# Side-chain changes in a nanobody against a tick tetratricopeptide repeat protein

A helical surface that mixes hydrophobic patches with acidic and basic side chains poses a chemical problem: a binder must cover the nonpolar area while accommodating opposite charges that lie close together. Here that surface belongs to the tetratricopeptide repeat protein 21A/21B N-terminal ARM repeat domain-containing protein of *Ixodes ricinus*, and the binder is a 119-residue nanobody. All structures and effects described are computed predictions of the interface, not measurements.

Target sequence: MPEALFGKAKCFECSSELTKALEVINQAVVLYSGFVPALLEEMKIHLAMSDWDQMLDSCNRALSQDANCIEALVHIVLHLVCKNGDYKEGSDRLSELLLNLGKS

Starting nanobody: QVQLVESGGGLVQPGGSLRLSCAASGSIVLLRSIGWYRQAPGEQRESVASMRTLGSANYADSVKGRFTISRDNAKNTVALQMNSLKPEDTAVYYCHAELRRSGRSYDYWGQGTQVTVSS

Predicted structure:
Amino acid sequence: MPEALFGKAKCFECSSELTKALEVINQAVVLYSGFVPALLEEMKIHLAMSDWDQMLDSCNRALSQDANCIEALVHIVLHLVCKNGDYKEGSDRLSELLLNLGKS
Amino acid sequence: QVQLVESGGGLVQPGGSLRLSCAASGSIVLLRSIGWYRQAPGEQRESVASMRTLGSANYADSVKGRFTISRDNAKNTVALQMNSLKPEDTAVYYCHAELRRSGRSYDYWGQGTQVTVSS
Repeated sequence: MPEALFGKAKCFECSSELTKALEVINQAVVLYSGFVPALLEEMKIHLAMSDWDQMLDSCNRALSQDANCIEALVHIVLHLVCKNGDYKEGSDRLSELLLNLGKS
Repeated sequence: QVQLVESGGGLVQPGGSLRLSCAASGSIVLLRSIGWYRQAPGEQRESVASMRTLGSANYADSVKGRFTISRDNAKNTVALQMNSLKPEDTAVYYCHAELRRSGRSYDYWGQGTQVTVSS
């Protein structure tokens, strides 16, 4: 069932119907709390809508399920750089992320 | 500006446990670090435990194995589980956050919560 809601949201995203995509993905998030793929898709939809605060909320929920969720951590870097203009902090965080994934 | 509010302090016997909690007014994932300091009367404030968004927790040697720091990113809270408490752990415990913004470092402190370990 969560895969069906996820797929439906993706169809709306492909059609640039972001409000409808968000409504559908929110259903998945509500029904299947802790389903990280839905939280990440919600995060991406909010980013596409330039809803930075809502994007960050989705990041936080994803990170509560998986503290090493790479996609959520990258979006935090996007927030720091693109929303806050904190280029040095964003760069430092990205470098830290790359180091933790393996050897530099 | 980040506001930090501590709770969970109190009086406990040696060997007992307490759980401190810190609520932050904003997203803790944007902070460079968040954690706990403590200060006993007449002593300098010292770091107890801290966390970065990515990476491991850091602990003072005197509390390793006894204290555990944890975070809830969705609720913007950080907790300190304190086990096997000793009279030497008696102090005011402060929540601390470091924010890096525009190349500057900003430190934010809570009001503190008293932990007393005594018979």

Numbering is sequential along each chain, with no antibody scheme. Each trial modifies the current lead, initially the starting nanobody, and is compared with it.

## p.Val29Ala/p.Arg32Tyr

In the binder's CDR1, Val29 rests against target Leu56, Asn60 and Ile76, and Arg32 forms a salt bridge with target Glu89. Bearing p.Val29Ala/p.Arg32Tyr, the binder is predicted to bind with about unchanged strength, and the current lead stays. Ala29 keeps Ile76 and a backbone hydrogen bond to target Arg93, while Tyr32 only grazes Glu89. New contacts, from binder Thr53 to Arg93 and binder Asn73 to target Leu63, may offset the losses.

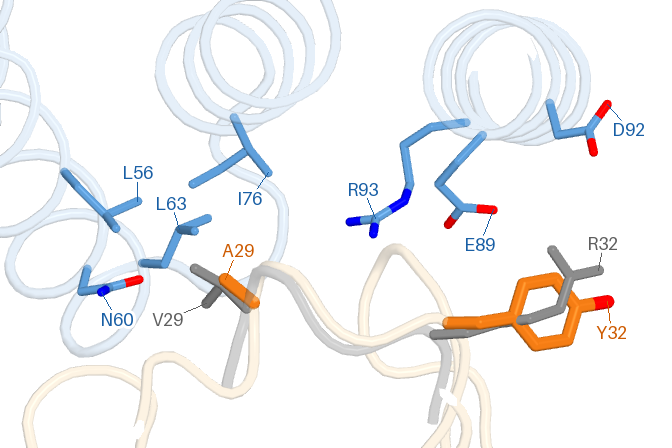
The p.Val29Ala/p.Arg32Tyr changes, with old side chains in gray, new ones in orange and target residues, including Ile76 and Glu89, in blue. Dashes in these pictures mark polar contacts in a single prediction; the text counts only contacts that most of the models share.

## p.Gly55Glu/p.Arg101Ile

Binder Gly55, in CDR2, has no persistent target contact, whereas Arg101, in CDR3, pairs with Asp86 in a target loop. Per the model, p.Gly55Glu/p.Arg101Ile probably impairs recognition of the target. The variant cannot be placed reliably. Losing the salt bridge is a plausible cause, but the added glutamate may contribute.

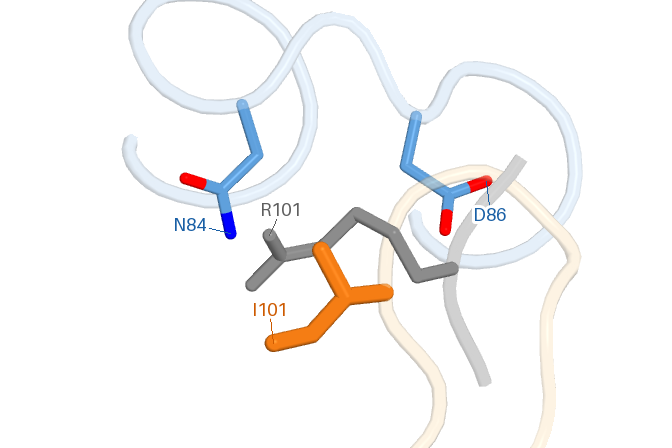
The p.Arg101Ile change near target Asn84 and Asp86.

## p.Arg101Leu

This trial alters only binder Arg101, the partner of target Asp86. The change is predicted to weaken binding. No dependable binding geometry emerges, perhaps because leucine offers the carboxylate neither a charge nor a hydrogen bond.

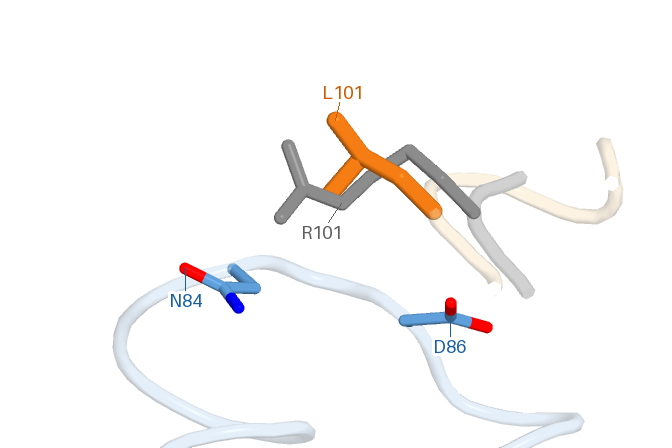
The p.Arg101Leu change near target Asn84 and Asp86.

## p.Arg100Gln

Binder Arg100, in CDR3, lies against target Glu89 without forming a salt bridge. In the prediction, p.Arg100Gln appears highly beneficial to binding, and the variant becomes the current lead. Gln100 touches the same glutamate, so the contacts do not explain the gain. A neutral amide may be easier to accommodate near target Lys88.

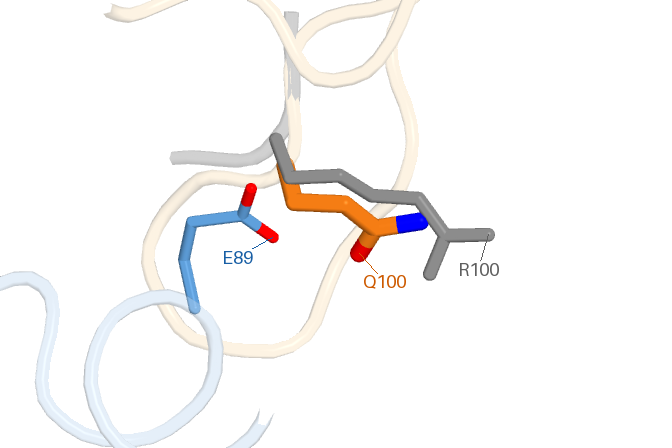
The p.Arg100Gln change beside target Glu89.

## p.Leu30Met/p.Arg32Tyr

Binder Leu30 nestles against target Leu56, His79 and Leu80, and Arg32 now bridges to target Glu89 and Asp92. Bearing p.Leu30Met/p.Arg32Tyr, the binder is expected to bind much less strongly. Its placement becomes uncertain. Tyr32 was tolerated earlier, which casts suspicion on the flexible methionine, but tyrosine here also removes the bridge to Asp92.

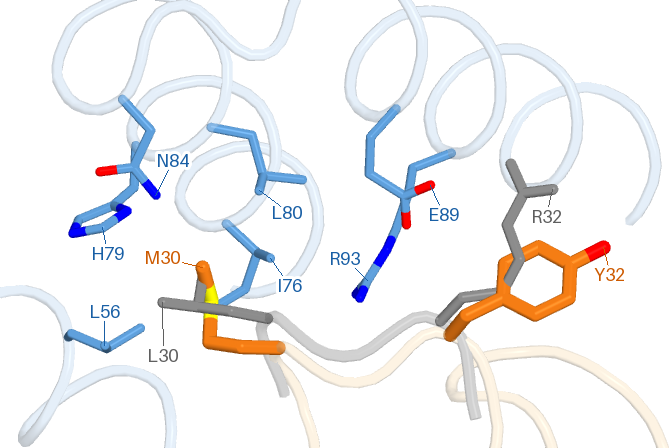
The p.Leu30Met/p.Arg32Tyr changes near target Leu56, His79, Leu80 and Glu89.

## p.Arg32His/p.Arg101Tyr

Binder Arg32 pairs with target Glu89 and Asp92, and binder Arg101 with target Asp86. Per the model, p.Arg32His/p.Arg101Tyr probably impairs recognition severely. The complex is left ill defined. Two largely uncharged rings are unlikely to replace those ionic interactions, though their separate costs are unknown.

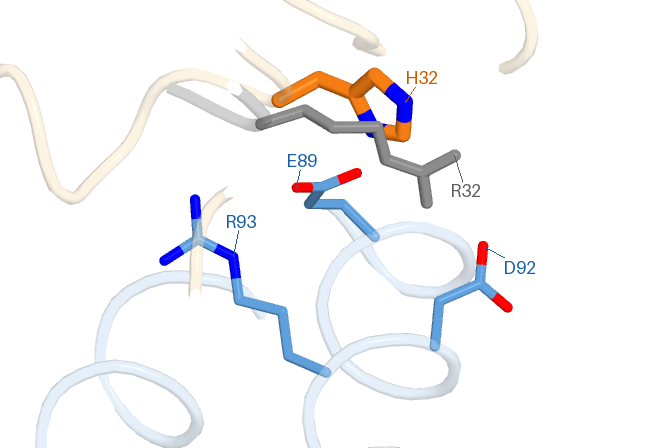
The p.Arg32His change near target Glu89, Asp92 and Arg93.

## p.Arg101Ile

Isoleucine again replaces the binder arginine that pairs with target Asp86, this time alone and alongside the retained Gln100. The change is computed to weaken binding greatly. The model finds no credible orientation. As with leucine, a purely hydrocarbon side chain seems a poor neighbour for the aspartate.

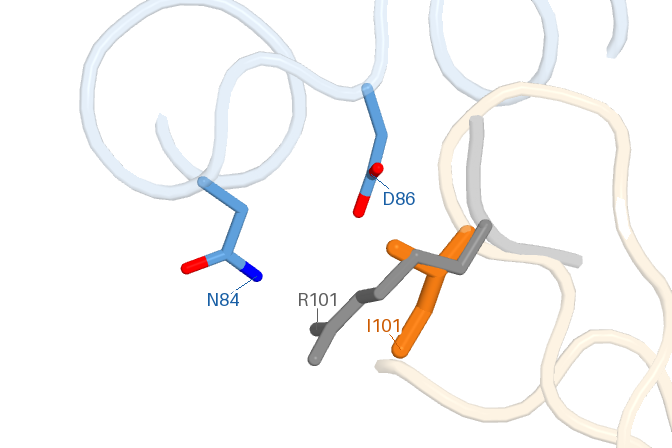
The p.Arg101Ile change beside target Asn84 and Asp86.

## p.Leu30Ser/p.Arg101Asn

Binder Leu30 covers target Leu56, His79 and Leu80, while Arg101 engages target Asp86. In the prediction, p.Leu30Ser/p.Arg101Asn appears highly detrimental to binding. The binder has no well-supported position. Serine is probably too small and polar for that patch, but the asparagine's share of the loss cannot be separated.

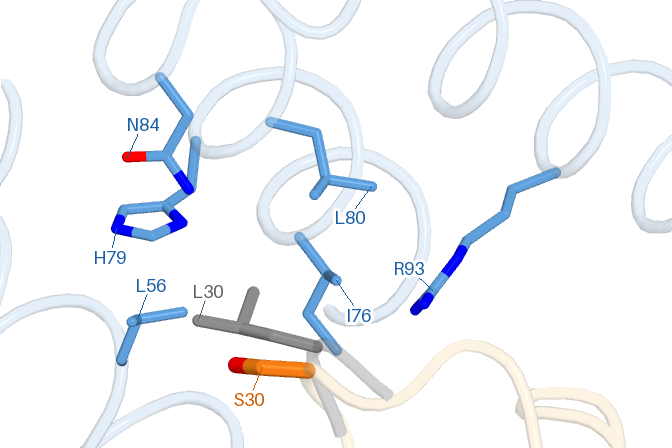
The p.Leu30Ser change near target Leu56, His79 and Leu80.

## p.Val29Thr

In the current lead, binder Val29 touches target Ile76, and its backbone hydrogen-bonds to target Arg93. Bearing p.Val29Thr, the binder is predicted to bind more strongly, and this variant becomes the current lead. Thr29 keeps the backbone bond and both contacts and hydrogen-bonds to target Asn60. Binder Ser27 also gains a bond to Asn60, and framework Asp72 one to target Ser64. Threonine probably suits this polar edge because it adds a hydroxyl while preserving valine's branched shape.

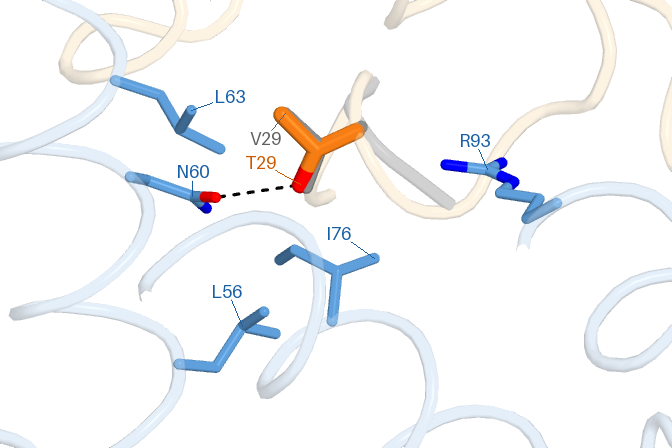
The p.Val29Thr change near target Asn60, Ile76 and Arg93.

## p.Arg52Thr

Binder Arg52, in CDR2, forms a salt bridge with target Glu96. Per the model, p.Arg52Thr probably causes a large loss of recognition. No reliable arrangement is found. Threonine lacks both the reach and the charge of arginine, suggesting that this bridge helps anchor CDR2.

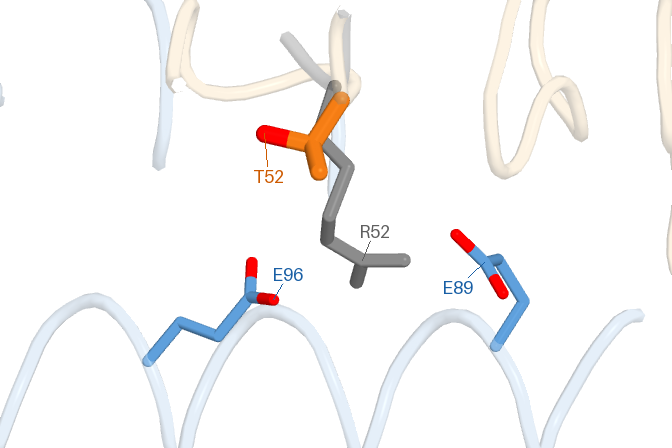
The p.Arg52Thr variant laid onto the earlier design's pose, near target Glu89 and Glu96.

## p.Ser27Gly

Binder Ser27, in CDR1, touches target Leu56 and hydrogen-bonds to target Asn60. Its replacement by glycine is predicted to weaken binding substantially. Gly27 makes no lasting contact, and gains at binder Leu54 and Ser102 do not compensate. Removing the side chain probably costs both the hydrogen bond and some loop rigidity.

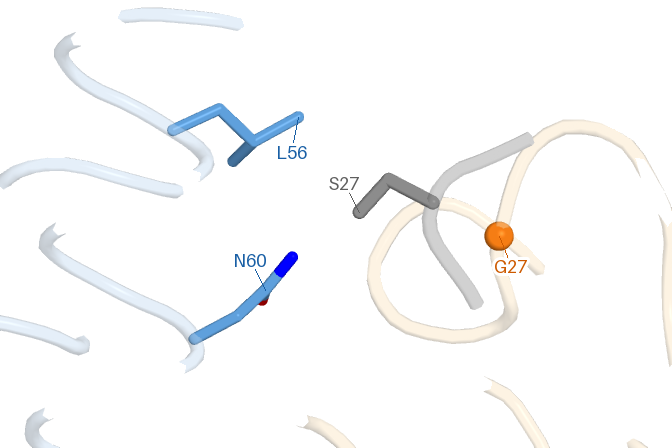
The p.Ser27Gly change near target Leu56 and Asn60.

## p.Leu30Met/p.Gln100Arg

Binder Leu30 sits against target Leu56, His79 and Leu80, and Gln100 now against target Lys88 and Glu89. In the model, p.Leu30Met/p.Gln100Arg appears strongly detrimental to binding. The mode of binding is unresolved. Restoring arginine reverses an earlier gain, so methionine cannot be assigned the loss alone.

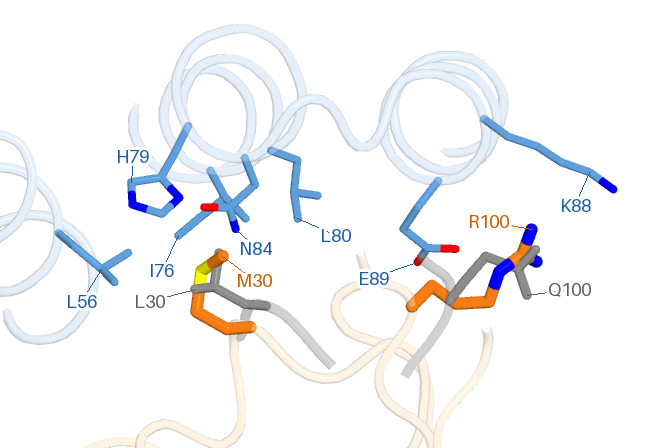
The p.Leu30Met/p.Gln100Arg changes near target Leu56, Leu80, Lys88 and Glu89.

## p.Gln100Lys

Here only binder Gln100, which contacts target Lys88 and Glu89, is replaced. Bearing p.Gln100Lys, the binder is expected to bind far less strongly. Lys100 still touches Glu89, without a salt bridge, but loses Lys88. Both lysine and arginine thus fare worse than glutamine, consistent with repulsion from the target's lysine.

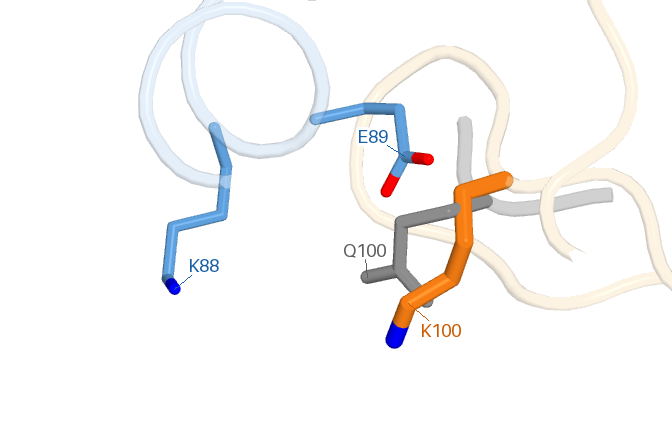
The p.Gln100Lys change beside target Lys88 and Glu89.

## p.Leu31Tyr/p.Arg101Thr

Binder Leu31, in CDR1, hydrogen-bonds through its backbone to target Arg93, while Arg101 lies against target Asp86 in a salt bridge. Per the model, p.Leu31Tyr/p.Arg101Thr probably enhances recognition, and the variant becomes the current lead. Tyr31 retains the backbone bond, Thr101 hydrogen-bonds to Asp86, and binder Thr29 and Leu54 gain contacts with target Ile76 and Leu73, respectively. A hydroxyl can apparently satisfy the aspartate without a positive charge, although neither change can be credited alone.

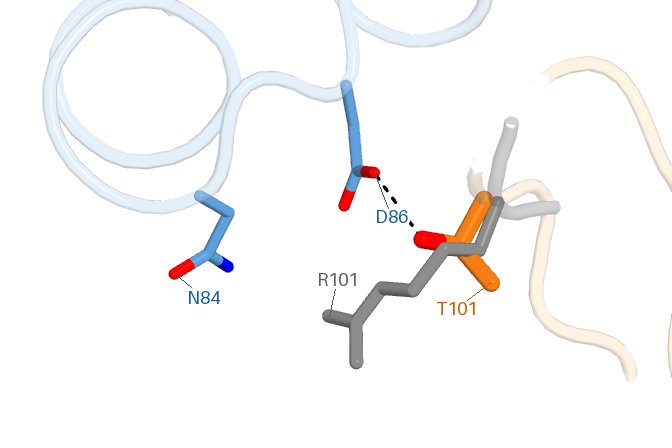
The p.Arg101Thr change near target Asn84 and Asp86.

## p.Ser56Lys

Binder Ser56, in CDR2, makes no consistent contact with the target. The lysine substitution is predicted to leave binding about as it is, and the current lead stays. Lys56 also remains clear of the target, which probably explains why its charge matters little.

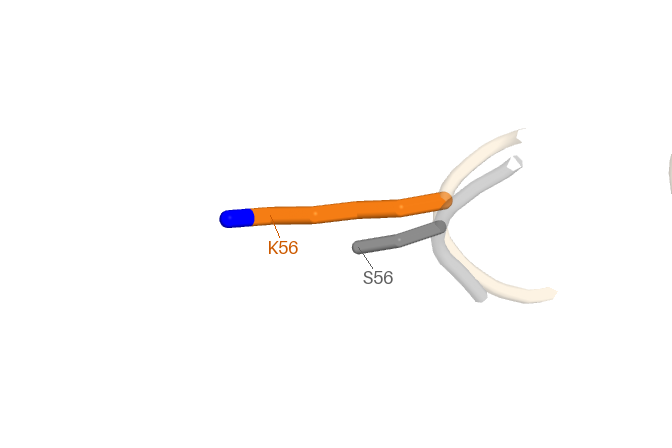
The p.Ser56Lys change, with no target residue close enough to be drawn.

## p.Arg32Pro/p.Arg52Ala

Binder Arg32 bridges to target Glu89 and Asp92, and Arg52 to target Glu96, although they also lie near the like charges of target Lys88 and Arg93, respectively. In the prediction, p.Arg32Pro/p.Arg52Ala appears severely detrimental to binding. The model cannot settle on a complex. The lost bridges probably outweigh any relief of repulsion, and proline may also distort CDR1.

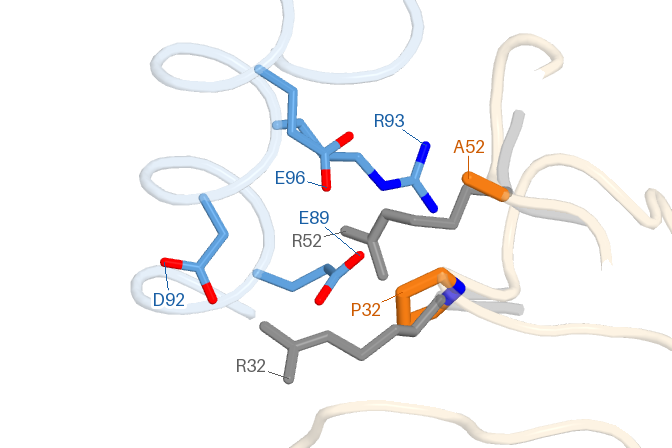
The p.Arg32Pro/p.Arg52Ala variant laid onto the earlier design's pose, near target Glu89, Asp92, Arg93 and Glu96.

## The final design and the requirements of the site

The best design carries p.Val29Thr/p.Leu31Tyr/p.Arg100Gln/p.Arg101Thr. Its interface is modelled with confidence, and its predicted binding is far better than that of the starting nanobody.

Final sequence: QVQLVESGGGLVQPGGSLRLSCAASGSITLYRSIGWYRQAPGEQRESVASMRTLGSANYADSVKGRFTISRDNAKNTVALQMNSLKPEDTAVYYCHAELQTSGRSYDYWGQGTQVTVSS

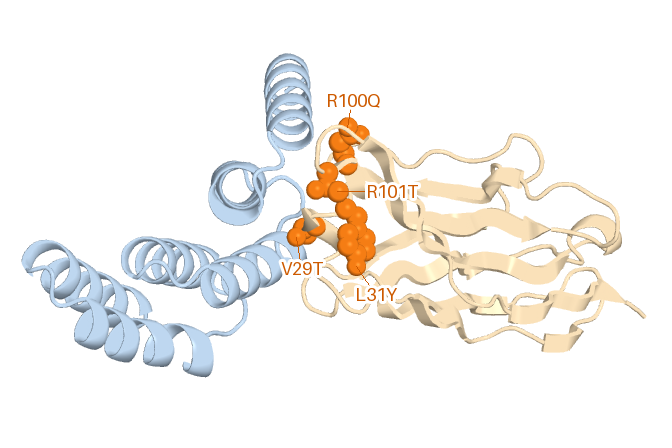
The whole final complex, with the target in pale blue, the binder in pale orange and side chains that differ from the start as orange spheres.

The predictions favor a CDR1 whose backbone at positions 29 to 31 engages target Arg93, with small hydroxyl side chains at 27 and 29 for target Asn60. Binder Leu30 and Leu54 cover the largely hydrophobic patches around target Leu80 and Leu97, though the former is never changed alone and the latter not at all. Framework residues 72 to 74 add contacts around target Leu63 and Ser64.

Charge is favored where it finds a partner: binder Arg52 with target Glu96 and, less certainly, Arg32 with target Glu89 and Asp92. In CDR3, the predictions prefer neutral glutamine at 100 and a polar partner for target Asp86 at 101, either arginine or, in combination with Tyr31, threonine. They argue against glycine at binder position 27, shortening Arg52, a positive charge at 100, and leucine or isoleucine at 101.